# Designing a minibinder against an archaeal DUF134 protein

The target is an archaeal protein containing DUF134, a domain of unknown function; the sequence shown may be just one domain of it. The starting design is a 74-residue minibinder.

Target: MRRRRRGRRGRLPIQPKIREEPETKKLVPEPIQDETVILLEAAEFEAMRLVDFEGMYQEEAGGQMGVSRGTIWRLLQSGRIKVIKSILEGRPLLLKSDE

Starting design: MYEFRFVVINDNGNRIIFTMTINRDGDGTTLDFSYRPANDDVSEDDPDFKVFFAIFKRLYKKYKKILLKKLKKQ

The predicted pose of the binder on its target:
């Protein structure tokens, strides 16, 4: 019962490992053109950190996060699109610090 | 010249102002990044800010045509 109601929050059956505890962070354009917030999940940010910042291949990043390479690919696609939307639409981007 | 300006805020309320400057001149387009603390107490070496820089750089390389189109309209 409780797990079914809680499951909607995570959307994932397997919780990815996150090596650094994410902080609540905001990316706020100036000026804001649309106040509708874009929510970036901690796993999306971590995948981008490992691949886009650390330069890991997706297989390596999957190993670090305890998920498949395909899961990394999906996280990167989703996270990168959210960042570009924040820029193009002038919308704040909020990083979730806890699930 | 066009500027994207945005503020990164962490859990402590510390802020860094990022400026992405796209300058269109003669033969091409240049991209510059700069940042400065919004508060005196903020470290410029915060690794989370460096992560955002790396993400923005990759996105610019991949999406610069779309970004330039948006900037021309605005």
């Amino acid at each position: 019962m409780r797990r079914r109601r809680r499951g909607r929050r995570g959307r994932l059956p397997i919780q990815p490992k996150i090596r650094e505890e994410p902080e609540t962070k905001k990316l706020v354009p100036e000026p804001i053109q649309d106040e509708t917030v874009i929510l970036l999940e901690a796993a999306e940010f971590e995948a981008m950190r490992l691949v886009d910042f650390e330069g890991m291949y997706q297989e390596e990043a999957g190993g670090q996060m305890g998920v498949s390479r395909g899961t990394i690919w999906r996280l990167l696609q989703s996270g990168r699109i959210k960042v570009i939307k924040s820029i193009l639409e002038g919308r704040p981007l909020l990083l979730k610090s806890d699930e | 010249m066009y500027e994207f300006r945005f503020v990164v805020i962490n859990d402590n309320g510390n802020r860094i102002i990022f400026t992405m400057t796209i300058n269109r001149d003669g033969d091409g387009t240049t991209l510059d990044f700069s940042y400065r603390p919004a508060n005196d107490d903020v470290s410029e070496d915060d690794p989370d800010f460096k992560v955002f820089f790396a993400i923005f750089k990759r996105l610019y390389k991949k999406y610069k045509k779309i970004l330039l189109k948006k900037l021309k309209k605005q």

The site combines a strand, K25 to P29, its flanking loops, and a helical surface carrying F45, M48, F53, V83, I84, I87 and L88. The binder pairs its first strand with the target strand and lays its helix across that largely hydrophobic surface.

All structures and outcomes here are model predictions, with nothing measured in the laboratory. Each trial makes one or more swaps in the binder and is compared with the current lead, initially the starting design.

## Trial 1: I9L

I9L leaves predicted affinity about level. On the binder's first strand, either residue lies against target K26 and makes a backbone hydrogen bond with it. That bond needs no particular side chain, which may explain the tolerance.

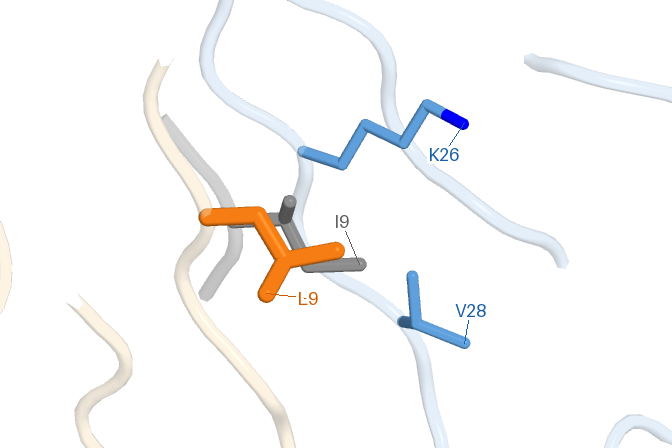
I9L beside target K26 and V28, with the old side chain gray, the new one orange and target residues blue. Throughout, dashed lines are the polar contacts of just the one model drawn; the discussion ignores those that don't recur across predictions.

## Trial 2: V7K

V7K makes no clear difference to the ranking. This strand position keeps its backbone bond to target V28, and lysine adds a salt bridge to target E30. Surface salt bridges often gain little, since water already solvates both charges well.

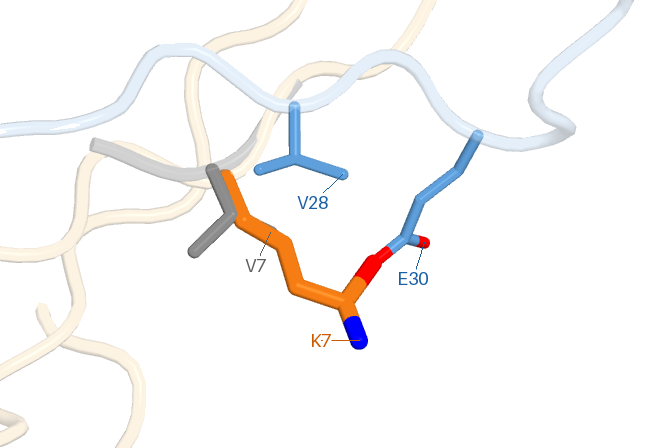
V7K with target V28 and E30.

## Trial 3: K50L

K50L, in the binder's helix, gives an equally good predicted binder. Both side chains touch target F53, so lysine's hydrocarbon stem may already supply what leucine offers.

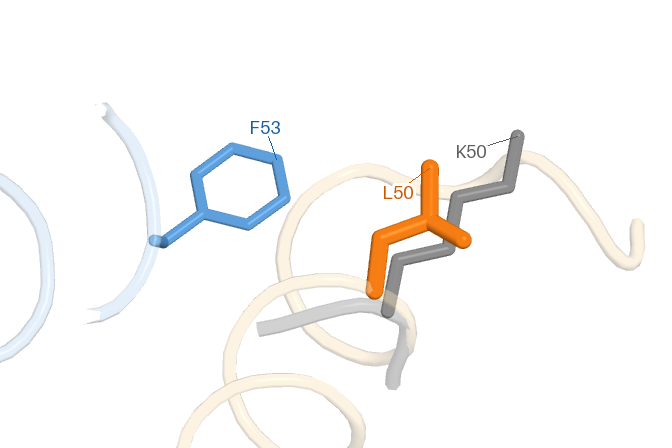
K50L next to target F53.

## Trial 4: I55H

I55H is expected to reduce affinity sharply. The helix residue I55 nestles against target M48 and V83; with histidine, the model cannot place the binder reliably. A polar ring probably suits this hydrophobic spot poorly.

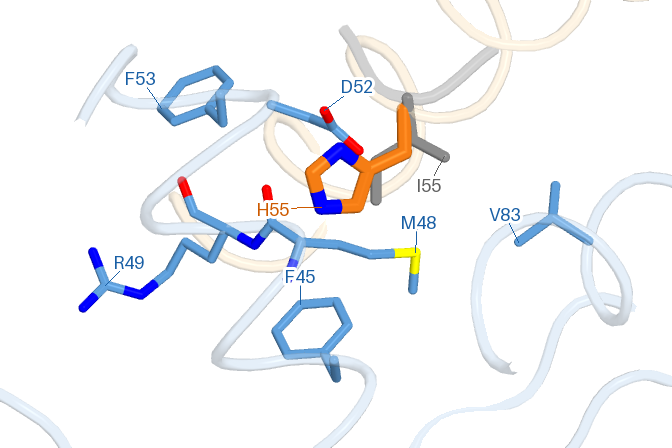
I55H among target F45, M48, D52 and V83.

## Trial 5: R5Q

With R5Q, predicted affinity holds steady. Glutamine loses arginine's side-chain contact with target E30 but keeps the backbone bond, apparently the more important link at this strand position.

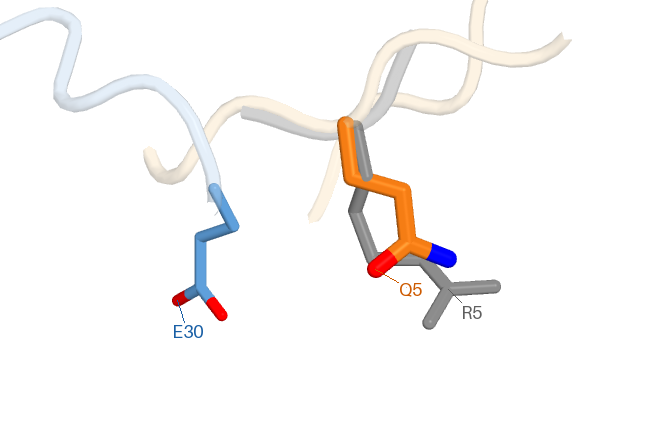
R5Q beside target E30.

## Trial 6: R5L/I9R/N10H/Y63F

R5L/I9R/N10H/Y63F ranks lower. Three swaps alter the strand facing target T24 to E30, while Y63F changes a helix residue touching target I84. Arginine at 9 might repel target K26, but the predicted arrangement is too uncertain to show this or single out any swap.

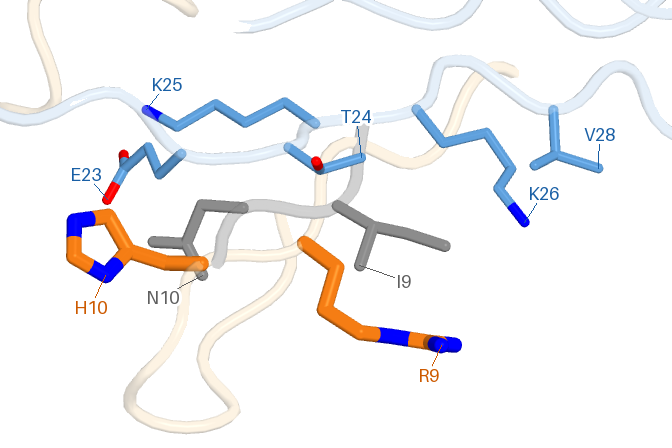
I9R and N10H along target E23 to K26 and V28.

## Trial 7: F4H/I9D/K50I/I55L

F4H/I9D/K50I/I55L is a much poorer predicted binder, and no dependable structure emerges. Polar residues replace binder F4 and I9, which touched target I87 and K26, while the helix swaps reshape side chains facing target F53, M48 and V83. Any of these could contribute.

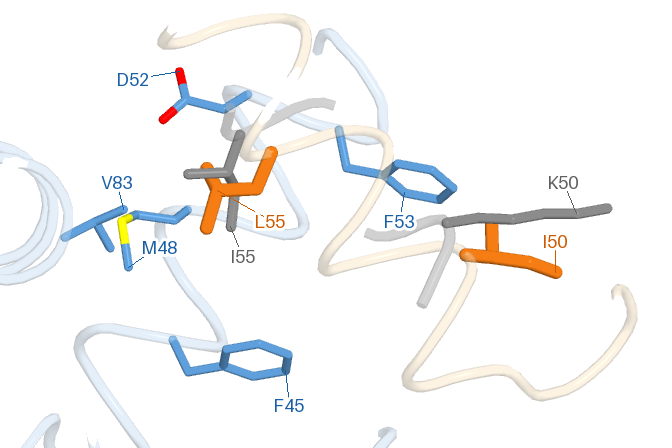
I55L and K50I near target F45, M48, F53 and V83.

## Trial 8: I55V

I55V ranks alongside the current lead, which remains the starting design. Valine still reaches target M48 and V83 and also touches target D52. Set against histidine's result, this suggests that position 55 accepts a slightly smaller residue if it stays nonpolar and similarly shaped.

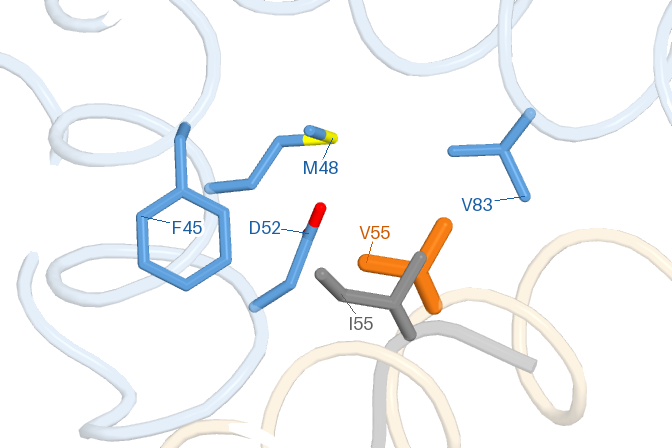
I55V with target F45, M48, D52 and V83.

## Trial 9: D11E

D11E has little effect on predicted affinity. In the loop after the binder's first strand, aspartate touches target E23 and bonds to the backbone of target T24. Glutamate instead touches target K25 and makes a backbone bond with E23, seemingly an even trade.

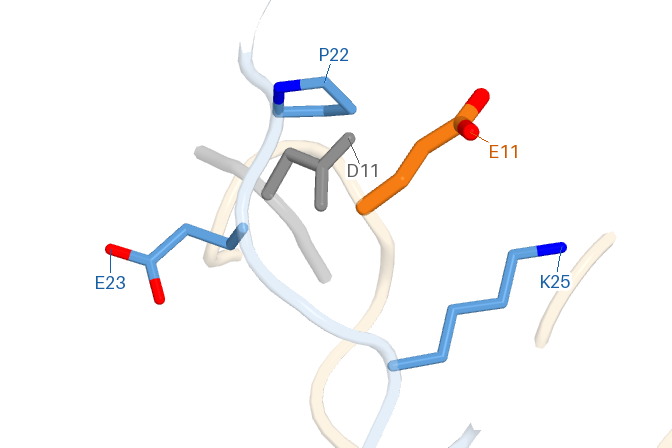
D11E near target P22, E23 and K25, with the old binder overlaid on the new pose.

## Trial 10: N10T

N10T neither raises nor lowers the ranking appreciably. Asparagine only grazes target T24 and K25, and threonine only T24, so little direct contact changes.

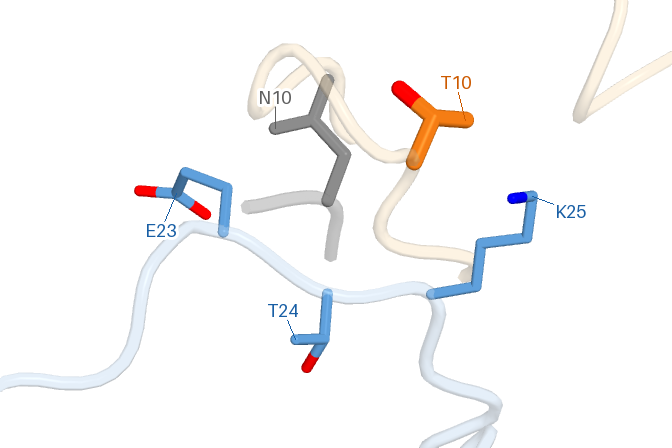
N10T beside target E23, T24 and K25.

## Trial 11: V7I/D11I/P47K/I66L

V7I/D11I/P47K/I66L is predicted to stabilize the complex and becomes the current lead. Binder I7 keeps valine's contacts. I11 removes a negative charge beside target E23 and forms a backbone bond with it. In the helix, K47 bonds to the backbone of target E21, where proline had no lasting contact, and L66 meets target L88 more fully.

Binder I9 also gains a backbone bond to target K25, while binder D48 trades its salt bridge with K25 for contacts with target P22 and E23. Extended strand pairing and a better-engaged target loop may explain the gain, but no single swap can take credit.

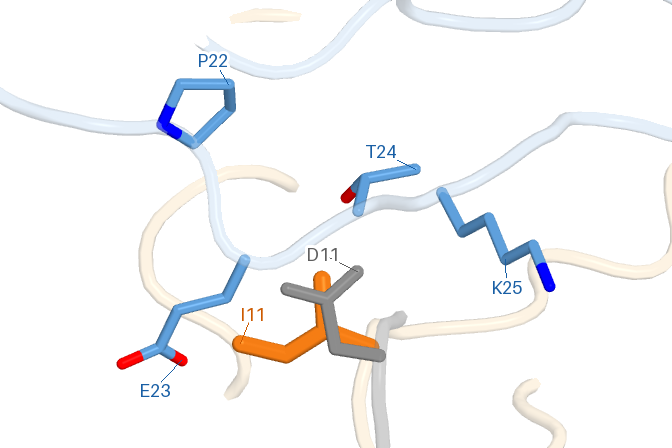
D11I against target P22 to K25.

## Trial 12: F4K/I9A/R58M/L66A

With F4K/I9A/R58M/L66A, predicted affinity falls steeply. Binder positions 4 and 66 let go of target I87 and L88, A9 loses its backbone bonds to target K25 and K26, and M58 cannot keep the salt bridge to target D52. The binder shifts, and its strand pairs in a different register. Losing several anchors together is the likely cause.

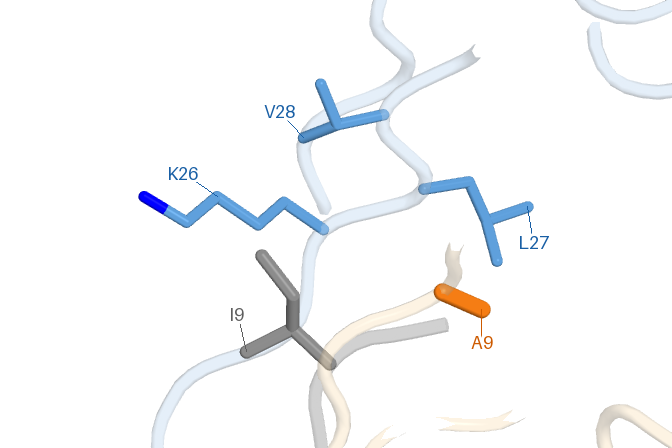
I9A near target K26, L27 and V28, with the old binder overlaid on the new pose.

## Trial 13: N10D

N10D is expected to enhance affinity greatly and is carried forward. Like asparagine, aspartate only skims target E23, T24 and K25, so its own contacts do not explain the gain. Attraction to K25 is conceivable and would fit the lack of benefit from uncharged threonine. Elsewhere, F18 on the binder's second strand now reaches target L27, a few other contacts lapse, and binder D45 approaches the like-charged target E23.

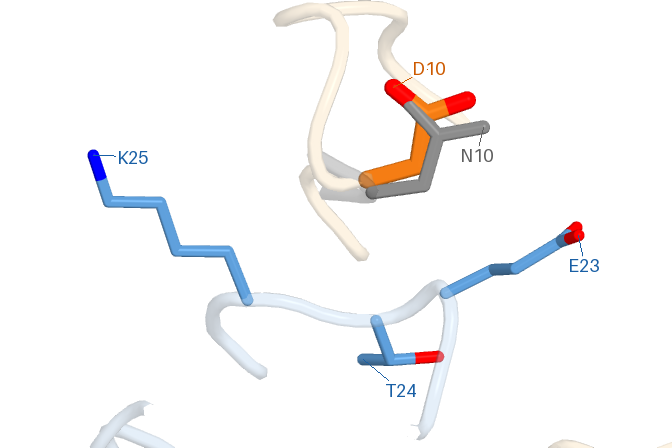
N10D alongside target E23, T24 and K25.

## Trial 14: F6M

F6M ranks far lower than the current lead. On the binder's first strand, phenylalanine covers target L27, V28 and P29. Methionine misses V28, and binder F18 loses L27. The flat, rigid ring probably organizes this hydrophobic cluster better than a flexible chain can.

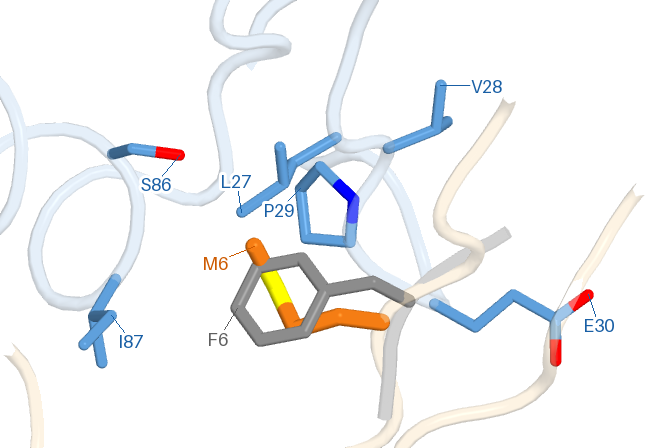
F6M with target L27 to E30, S86 and I87.

## Trial 15: V8I

V8I is predicted to destabilize the complex substantially. Binder V8 touches target T24 and L27, whereas isoleucine keeps only T24, and binder F18 again parts from L27. The extra methyl group may crowd a closely fitted part of the strand interface.

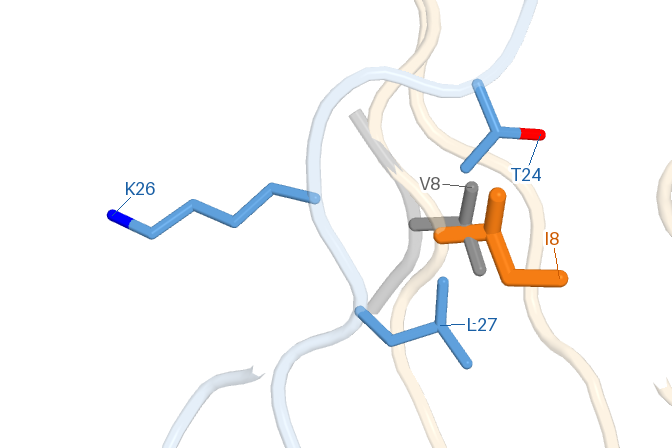
V8I among target T24, K26 and L27.

## Trial 16: D45N

D45N raises predicted affinity, giving a new current lead. Aspartate in this binder loop sits close to target E23, another negative charge. Asparagine is similar in size but neutral, and it hydrogen-bonds to E23, plausibly turning repulsion into attraction.

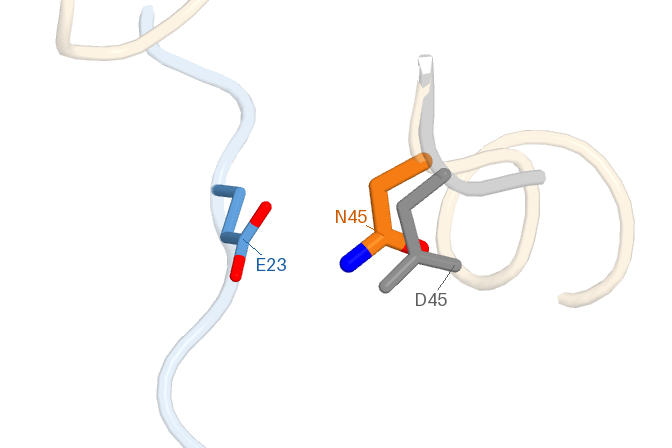
D45N facing target E23.

## Trial 17: F6N/I11Q/N45K/K47G

F6N/I11Q/N45K/K47G makes a far poorer predicted binder. Binder N6 only brushes target V28 and P29, Q11 loses the backbone bond to target E23, and K45 finds no stable partner. G47 gives up the salt bridge that lysine makes with target E20 in the current lead. The F6M result makes the lost ring a suspect, though these effects cannot be separated.

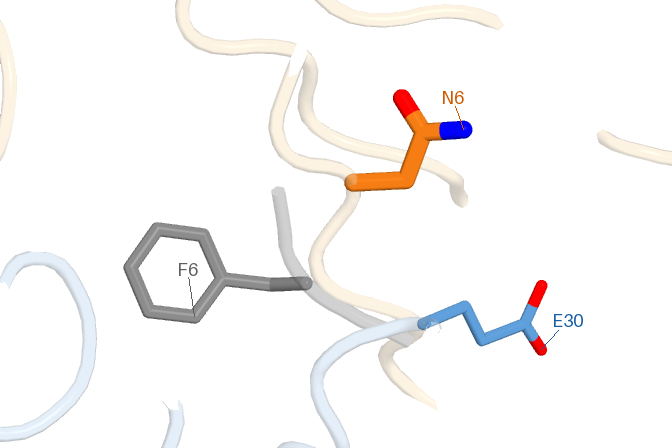
F6N near target E30, with the old binder overlaid on the new pose.

## The final design

The best design comes from trial 16 and carries V7I/N10D/D11I/D45N/P47K/I66L. It ranks far higher than the start, and its interface is predicted with confidence.

Final design: MYEFRFIVIDINGNRIIFTMTINRDGDGTTLDFSYRPANDDVSENDKDFKVFFAIFKRLYKKYKKLLLKKLKKQ

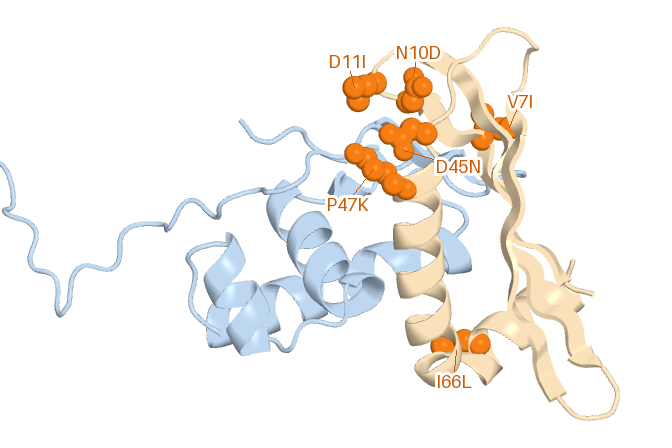
The final complex, with the target pale blue, the binder pale orange and side chains that differ from the start as orange spheres.

## What this target wants from a binder

The predictions favor a strand paired with target E23 to E30 through the backbones of binder positions 5, 7, 9 and 11. These positions tolerate some side-chain variation. Their neighbors appear more demanding: keep the aromatic F6 and the compact V8, with F18 against target L27.

Along the binder's helix, the modelled interface rests on hydrophobic V51, F52, I55, F56, L59, Y63, L66 and L67, which cover the target from F45 to L88, with binder R58 bridging to target D52. Position 55 favors isoleucine or valine over histidine.

Near the target's E20 to K25 stretch, the predictions favor aspartate at binder position 10 and neutral asparagine at 45. I11 and K47 also belong to the best design, though they improved it only as part of a group. Avoid a negative charge at 45, extra bulk at 8, losing the ring at 6, and stripping several hydrophobic contacts at once.